# Designing a minibinder against RsfS

The starting design is a helical, 94-residue minibinder against the bacterial ribosomal silencing factor RsfS. Its first helix lies across a largely hydrophobic face of the target, with its second and fourth helices on either side. All structures and binding effects described here are computed, and none has been measured.

Target sequence: MTAAELADNIAQLGLEKKGDQICTLDVRGLSHVTDYFVIMSADSEVQLRAIADNIEKKLKEDFNQSIYHREGQDSSSWILLDYIDVVVHLFRKEAREYYGLERLWADAKFKWITEENVNEQ

Starting binder sequence: NNEEEEERILRQVFLLAVRLYIVLEMIKEDDEEDEEEVEMYDEIKELLKEKIEEVKDEEIREILEDYMEELEEEEDYDEMSEILKELIKFLQSL

Co-folded model of the target and the binder:
Amino acid sequence: MTAAELADNIAQLGLEKKGDQICTLDVRGLSHVTDYFVIMSADSEVQLRAIADNIEKKLKEDFNQSIYHREGQDSSSWILLDYIDVVVHLFRKEAREYYGLERLWADAKFKWITEENVNEQ
Amino acid sequence: NNEEEEERILRQVFLLAVRLYIVLEMIKEDDEEDEEEVEMYDEIKELLKEKIEEVKDEEIREILEDYMEELEEEEDYDEMSEILKELIKFLQSL
Repeated sequence: MTAAELADNIAQLGLEKKGDQICTLDVRGLSHVTDYFVIMSADSEVQLRAIADNIEKKLKEDFNQSIYHREGQDSSSWILLDYIDVVVHLFRKEAREYYGLERLWADAKFKWITEENVNEQ
Repeated sequence: NNEEEEERILRQVFLLAVRLYIVLEMIKEDDEEDEEEVEMYDEIKELLKEKIEEVKDEEIREILEDYMEELEEEEDYDEMSEILKELIKFLQSL
């Protein structure tokens, strides 16, 4: 599975669990650390954990994709899922139009993931 | 070995810095400070400081610590955002 496909699958899994403000950010050639960030919000600690657990479970079951590193187990407000080529940032937060990432990486390609556009590709 | 471990530490520093930047931008979007966002920022900032202490290269560690000190002395969110961008830029140059 390519990094782009992995990022899209993660975003879709977040959408299934009602994650908000889901976006993917293509940083290939801009960062040596990873190829993509996937960023999303959840309304509560319970939802945050449910989203993270579902992503990890489904990627393992459906794609045999094991997580490299997970942080934030003790936090009530954020979780990081590191899949090496894709890094997922989950935040307990109300939905926002954006996270300001275009100011950090001006040439990065930014894609919002919504129920309306998930099947148009 | 030490090179692989150092690369892993610096990767984690970078990812924490990006996460901190994202949360700062969330705070800036509010007209009024959200206590939960500030608590999230402070939590991630402390984790970043702890991870920086693990960096073995003294010259790199001192540069990172200087960025964190500058960040903590600043109260203007736009200036803090610029400091974090420079920190991230430095980390990308390594």

Substitutions are always in the binder. Each trial modifies, and is compared with, the best design so far.

## Along the first helix

What does Arg19Lys/Glu25Arg do? It is predicted to destabilize the complex greatly and is dropped. In the starting design, Arg19 pairs with target Glu71 and lies against Trp78, while Glu25 touches target Tyr99. The variant has no reliable modelled pose, so its contacts cannot explain the result.

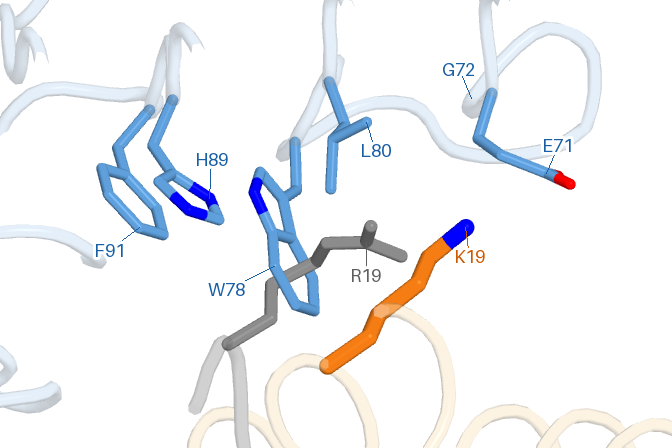
Arg19Lys near target Glu71, Trp78 and Phe91, with the old side chain gray, the new one orange and target residues blue. Only one of the repeated predictions is pictured each time, with dashes for its possible hydrogen bonds; the text counts only contacts that most of the models share.

How does Arg11Trp/Tyr21Phe/Ile88Ser fare? A large destabilization is predicted, again with an uncertain pose, and it is discarded. Arg11 forms a salt bridge with target Asp82 and hydrogen bonds to the backbone of Val33 and Ile84, a network tryptophan could not reproduce. Phenylalanine lacks the hydroxyl that bonds Tyr21 to target Gly100, and serine offers target Leu104 less surface than isoleucine.

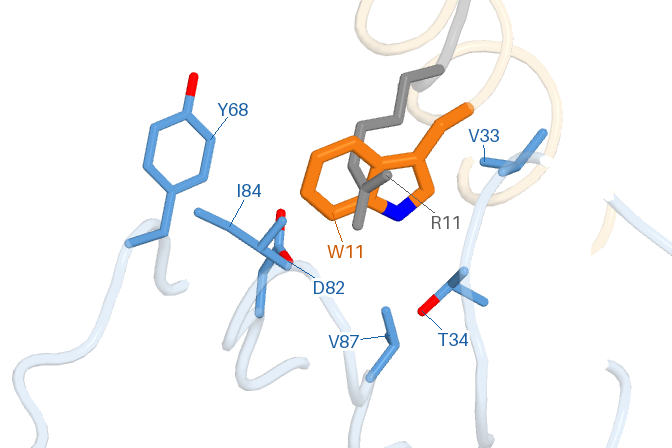
Arg11Trp near target Val33, Asp82 and Ile84.

What about Arg11Leu/Leu15Val/Lys85Arg? This too is predicted to destabilize the complex severely, leaves the pose in doubt and is dropped. Leucine cannot supply Arg11's polar bonds, and valine shortens a side chain that meets target Val33, Phe37 and Val87. Position 85 remains positive beside target Arg103.

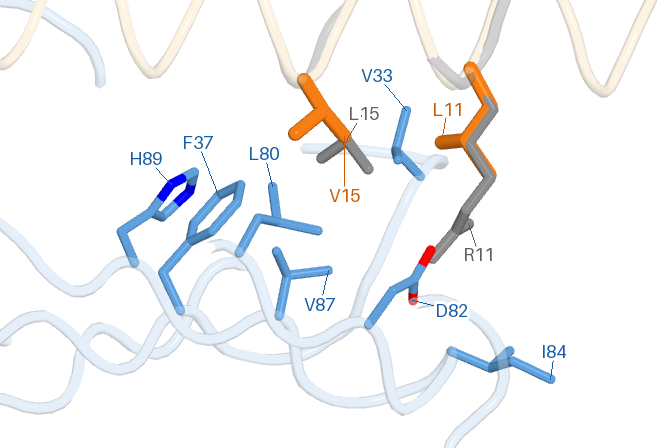
Arg11Leu/Leu15Val, laid onto the earlier design's pose, near target Phe37, Asp82 and Val87.

## Around the target's tryptophans

What follows from Met40Gln/Leu91Ile? The pair is predicted to destabilize the complex and is not kept. In the second helix, Met40 rests on target Ser77, Trp78 and Phe91, whereas Gln40 loses Phe91, perhaps because an amide suits this aromatic patch less well. Position 91 of the binder only grazed target His32 and now makes no lasting contact.

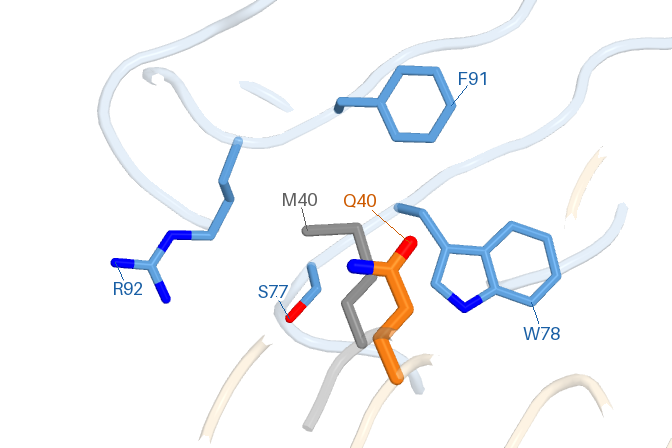
Met40Gln near target Ser77, Trp78 and Phe91.

How does the complex respond to Phe14Leu/Asp34Asn/Ile44Val? Destabilization is predicted, so the starting design stays. Leu14 keeps target Val33 but loses Trp105, and neutral Asn34 gives up a loop salt bridge to target Lys93. Val44 still touches target Trp78. Either loss could contribute.

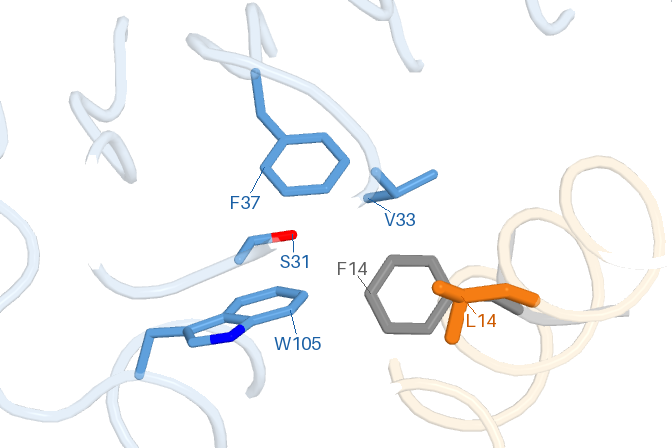
Phe14Leu near target Val33 and Trp105.

And Phe14Ala/Glu37Leu/Gln92Glu? Predicted stability is about unchanged, and the set is not adopted. Ala14 hardly reaches the target, Leu37 touches target Lys93 without the former salt bridge, and Glu92 moves its hydrogen bond from target Trp105 to Ser31. The Phe14 ring is evidently dispensable in this combination, although the other substitutions may mask a cost.

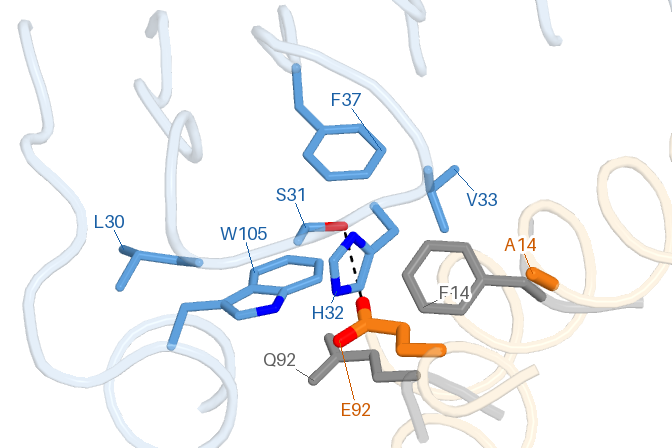
Gln92Glu and Phe14Ala near target Ser31, Val33 and Trp105.

## The charged rim and nearby faces

What does Glu37Leu/Lys85Glu bring? It is predicted to stabilize the complex and becomes the best design so far. On the fourth helix, Lys85 sat beside the like charge of target Arg103, whereas Glu85 forms a salt bridge with it and still touches Leu104. Relieving repulsion is a plausible cause, but Leu37, lying against target Lys93, may also contribute.

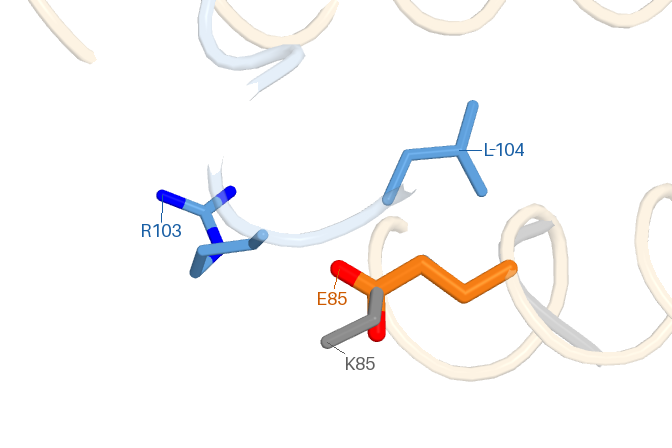
Lys85Glu near target Arg103 and Leu104.

What happens with Leu16Phe/Arg19Phe/Glu85Ile? The prediction shows little change, and the set is left behind. Phe16 reaches target Trp78 and Leu80, which Phe19 also touches, but the salt bridges from position 19 to target Glu71 and from position 85 to target Arg103 disappear. Binder Lys51 and Glu82 take over those partners, possibly compensating.

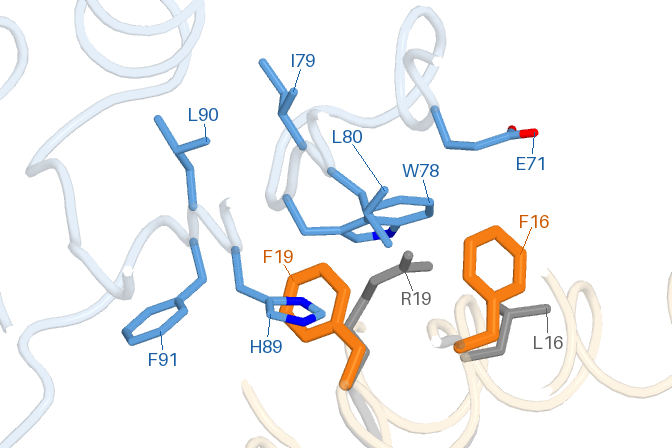
Arg19Phe and Leu16Phe near target Glu71, Trp78 and Leu80.

How does Glu29Gln/Lys89Arg/Gln92Asp compare? It is predicted to stabilize the complex greatly, and all three substitutions are carried forward. At the first helix's end, Gln29 sheds a negative charge beside target Glu97 and hydrogen bonds to the backbone of Arg96, Glu97 and Tyr98. Arg89 reaches the backbone of target Leu104, where lysine had no stable contact. Asp92 gives up target Trp105 but keeps Ser31 and adds a bond to the His32 backbone. Better pairing with exposed backbone probably helps, though the credit cannot be divided.

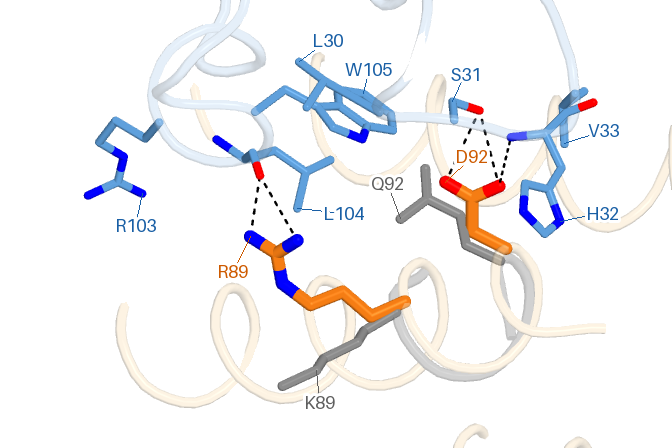
Gln92Asp and Lys89Arg near target Ser31, His32 and Leu104.

## The central groove and flanking loops

What is the effect of Arg8Met/Phe14Gly/Glu43Pro? A large predicted destabilization rules it out. Gly14 loses the packing against target Val33 and Trp105, Pro43 loses faint contacts around target Ser75, and position 8 remains marginal. Since alanine was tolerated at 14, the tendency of glycine and proline to disrupt helices may matter more than the missing ring.

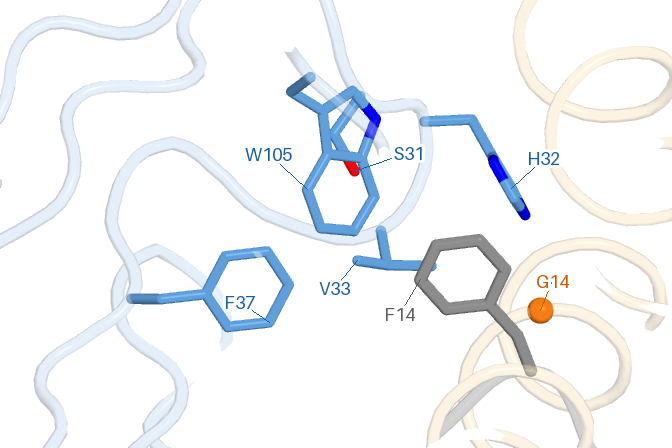
Phe14Gly near target His32, Val33 and Trp105.

Where does Ile22Leu/Glu25Pro/Ile88Thr lead? The complex is predicted to be strongly destabilized, and the variant is dropped. Leu22 stays in the central pocket, exchanging target Tyr99 for Ile39. Pro25 loses the salt bridge that Glu25 now makes with target Arg103, and Thr88 loses target Trp105. Proline may also distort the first helix, consistent with Gln29 losing backbone bonds.

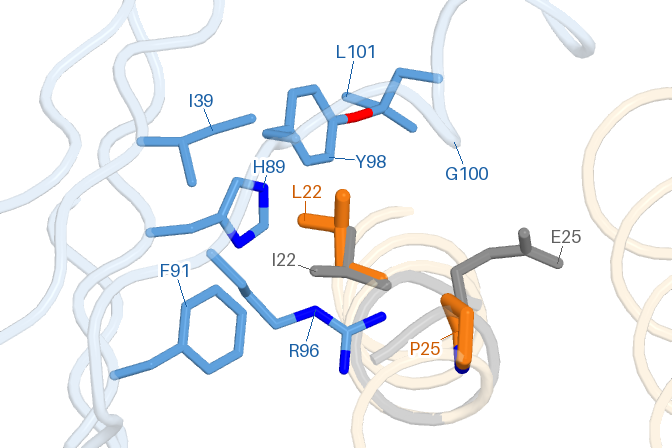
Ile22Leu and Glu25Pro near target Ile39, Phe91 and Gly100.

What comes of Phe14Thr/Lys28Ser/Gln29His? It is predicted to destabilize the complex substantially and is set aside. His29 merely touches target Tyr99, abandoning glutamine's backbone bonds, and Thr14 loses target Trp105. These changes apparently outweigh any relief from removing Lys28's charge near target Arg103.

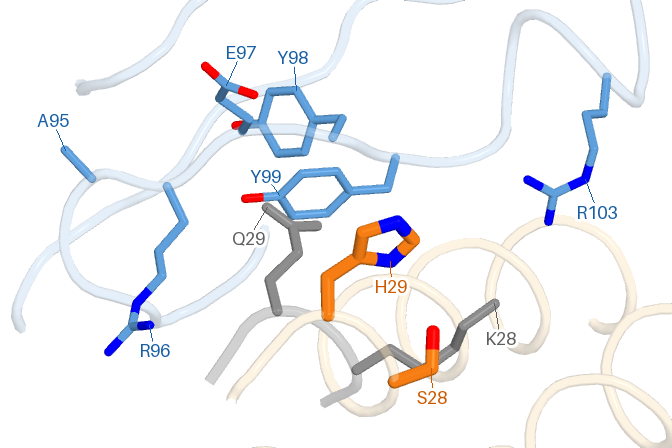
Gln29His and Lys28Ser near target Arg96, Tyr99 and Arg103.

How does Arg11Ala/Gln12Asn/Tyr21Phe perform? Strong destabilization is predicted, and it is not retained. Ala11 loses the whole arginine network, Asn12 withdraws from slight contacts with target His69 and Glu71, and Phe21 loses target Leu101. Arg11 is the likeliest explanation, but it was not changed alone.

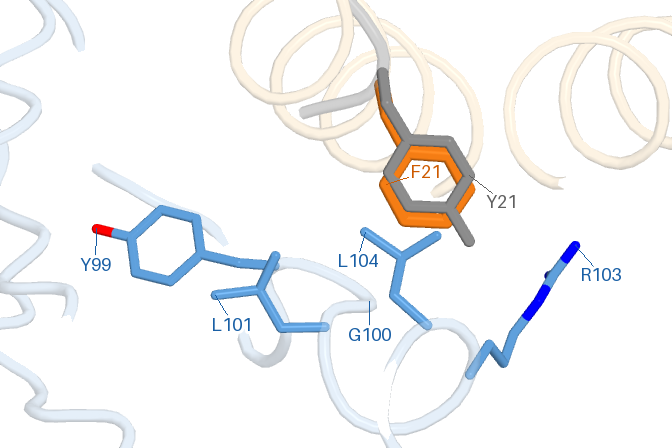
Tyr21Phe near target Gly100, Leu101 and Leu104.

What does Ile22Trp/Glu43Ala/Leu47Phe change? It is predicted to destabilize the complex sharply and is discarded. Trp22 gains target Phe37 and Ile39 but loses Phe91 and Tyr99, while binder Val18 and Tyr21 lose target Leu101, suggesting that the ring crowds the pocket. Ala43 has no steady contact, and Phe47 adds target Glu71 to Trp78.

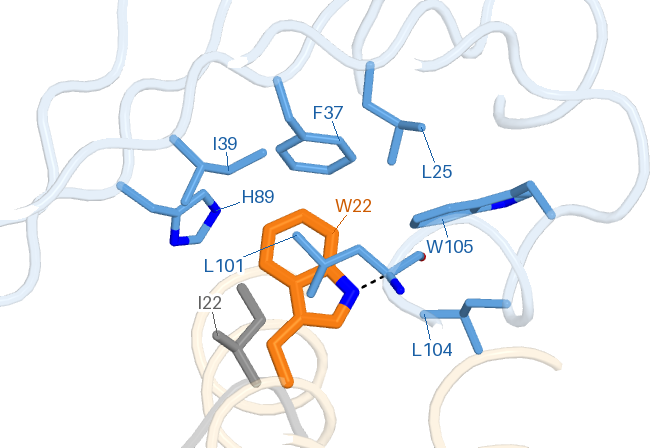
Ile22Trp near target Phe37, Ile39, His89 and Leu101.

And Asp31Asn/Leu47Trp/Asp92Glu? The predicted destabilization is large, so none is kept. Asn31 loses a salt bridge to target Arg96. Trp47 reaches target Glu71, but binder Met40 loses target Trp78. Glu92 keeps target Ser31 and gains Trp105 while losing a bond to the His32 backbone. Glutamate appeared here in an earlier neutral trial, so it cannot simply take the blame.

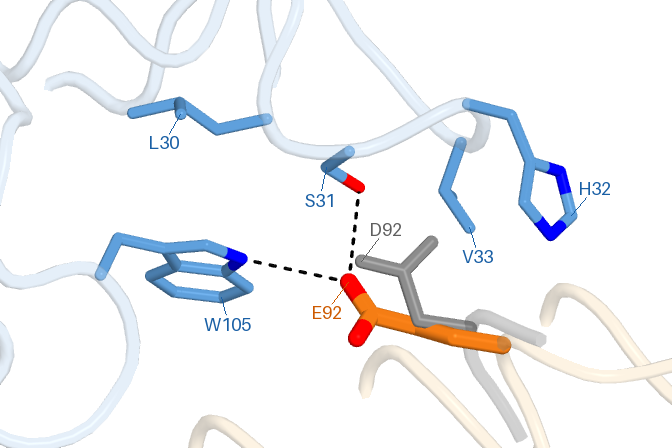
Asp92Glu near target Ser31, His32 and Trp105.

## The first helix's contact face

What results from Arg19Ala/Glu25Asn/Glu79Lys? The set is predicted to stabilize the complex and becomes the best design so far. Ala19 retains only target Trp78, which binder Leu16 now also touches. Asn25 trades the salt bridge with target Arg103 for a hydrogen bond to the Tyr99 backbone. Position 79 has no steady target contact before or after. Closer seating of the helix could explain the gain, and a long, positive side chain at 19 appears unnecessary.

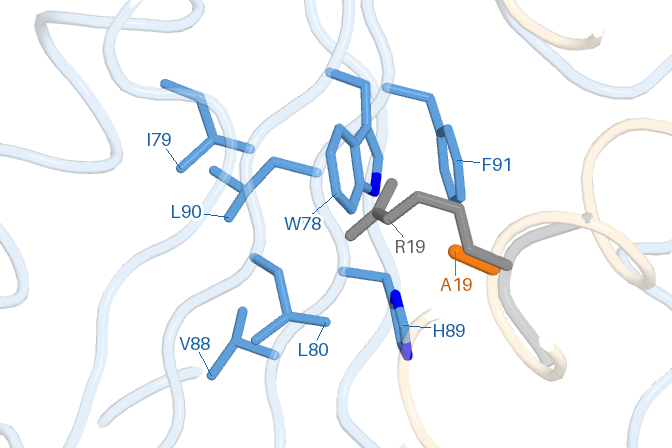
Arg19Ala near target Trp78, Leu80 and Phe91.

How does Arg11Met/Asn25Gln/Glu36Trp fare? It is predicted to destabilize the complex greatly and is dropped. Met11 keeps only its packing on target Val33, the longer Gln25 misses the target's Tyr99 backbone, and Trp36 replaces salt bridges to target Arg92 and Lys93 with simple contact. Each removes polar bonds, so all may contribute.

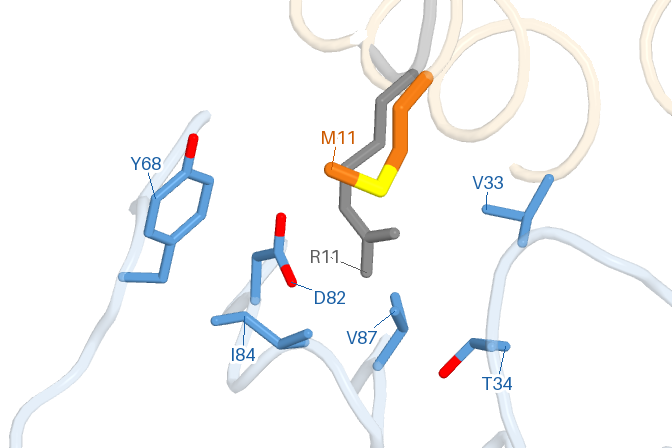
Arg11Met near target Val33, Asp82 and Ile84.

## What the target wants

The best design overall combines Arg19Ala/Glu25Asn/Glu29Gln/Glu37Leu/Glu79Lys/Lys85Glu/Lys89Arg/Gln92Asp. It is predicted to form a far more stable complex than the starting design, with a confidently modelled interface.

Final binder sequence: NNEEEEERILRQVFLLAVALYIVLNMIKQDDEEDEELVEMYDEIKELLKEKIEEVKDEEIREILEDYMEELEEEEDYDKMSEILEELIRFLDSL

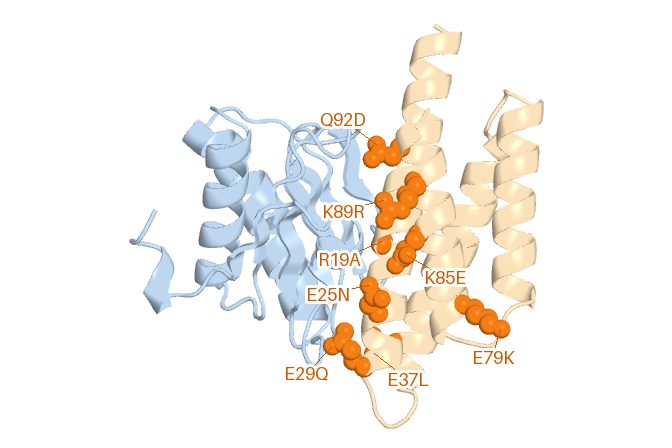
The whole final complex, with the target pale blue, the binder pale orange and side chains that differ from the start as orange spheres.

The predictions favor a hydrophobic first-helix face, with Leu15, Val18, Tyr21, Ile22 and Met26 covering the target surface around Phe37, His89, Phe91 and Leu101. Beside it, Met40, Ile44 and Leu47 cover target Trp78, and Ile88 meets target Leu104 and Trp105. Position 19 can be small, while the need for a ring at 14 is unsettled.

Around this core, the predictions favor polar side chains that reach the target's backbone: Arg11, Asn25, Gln29, Arg89 and Asp92. Every variant lacking Arg11 fared far worse. Acidic residues at 31, 34 and 36 suit target Arg96, Lys93 and Arg92. A nonpositive residue at 85 seems preferable, though Glu85's salt bridge does not persist in the final model.

The predictions discourage proline or glycine within the contacting helices, a bulky ring at 22, a polar residue at 40, and like charges facing target Glu97 or Arg103. Because substitutions were tried in groups, these preferences for individual positions remain inferences.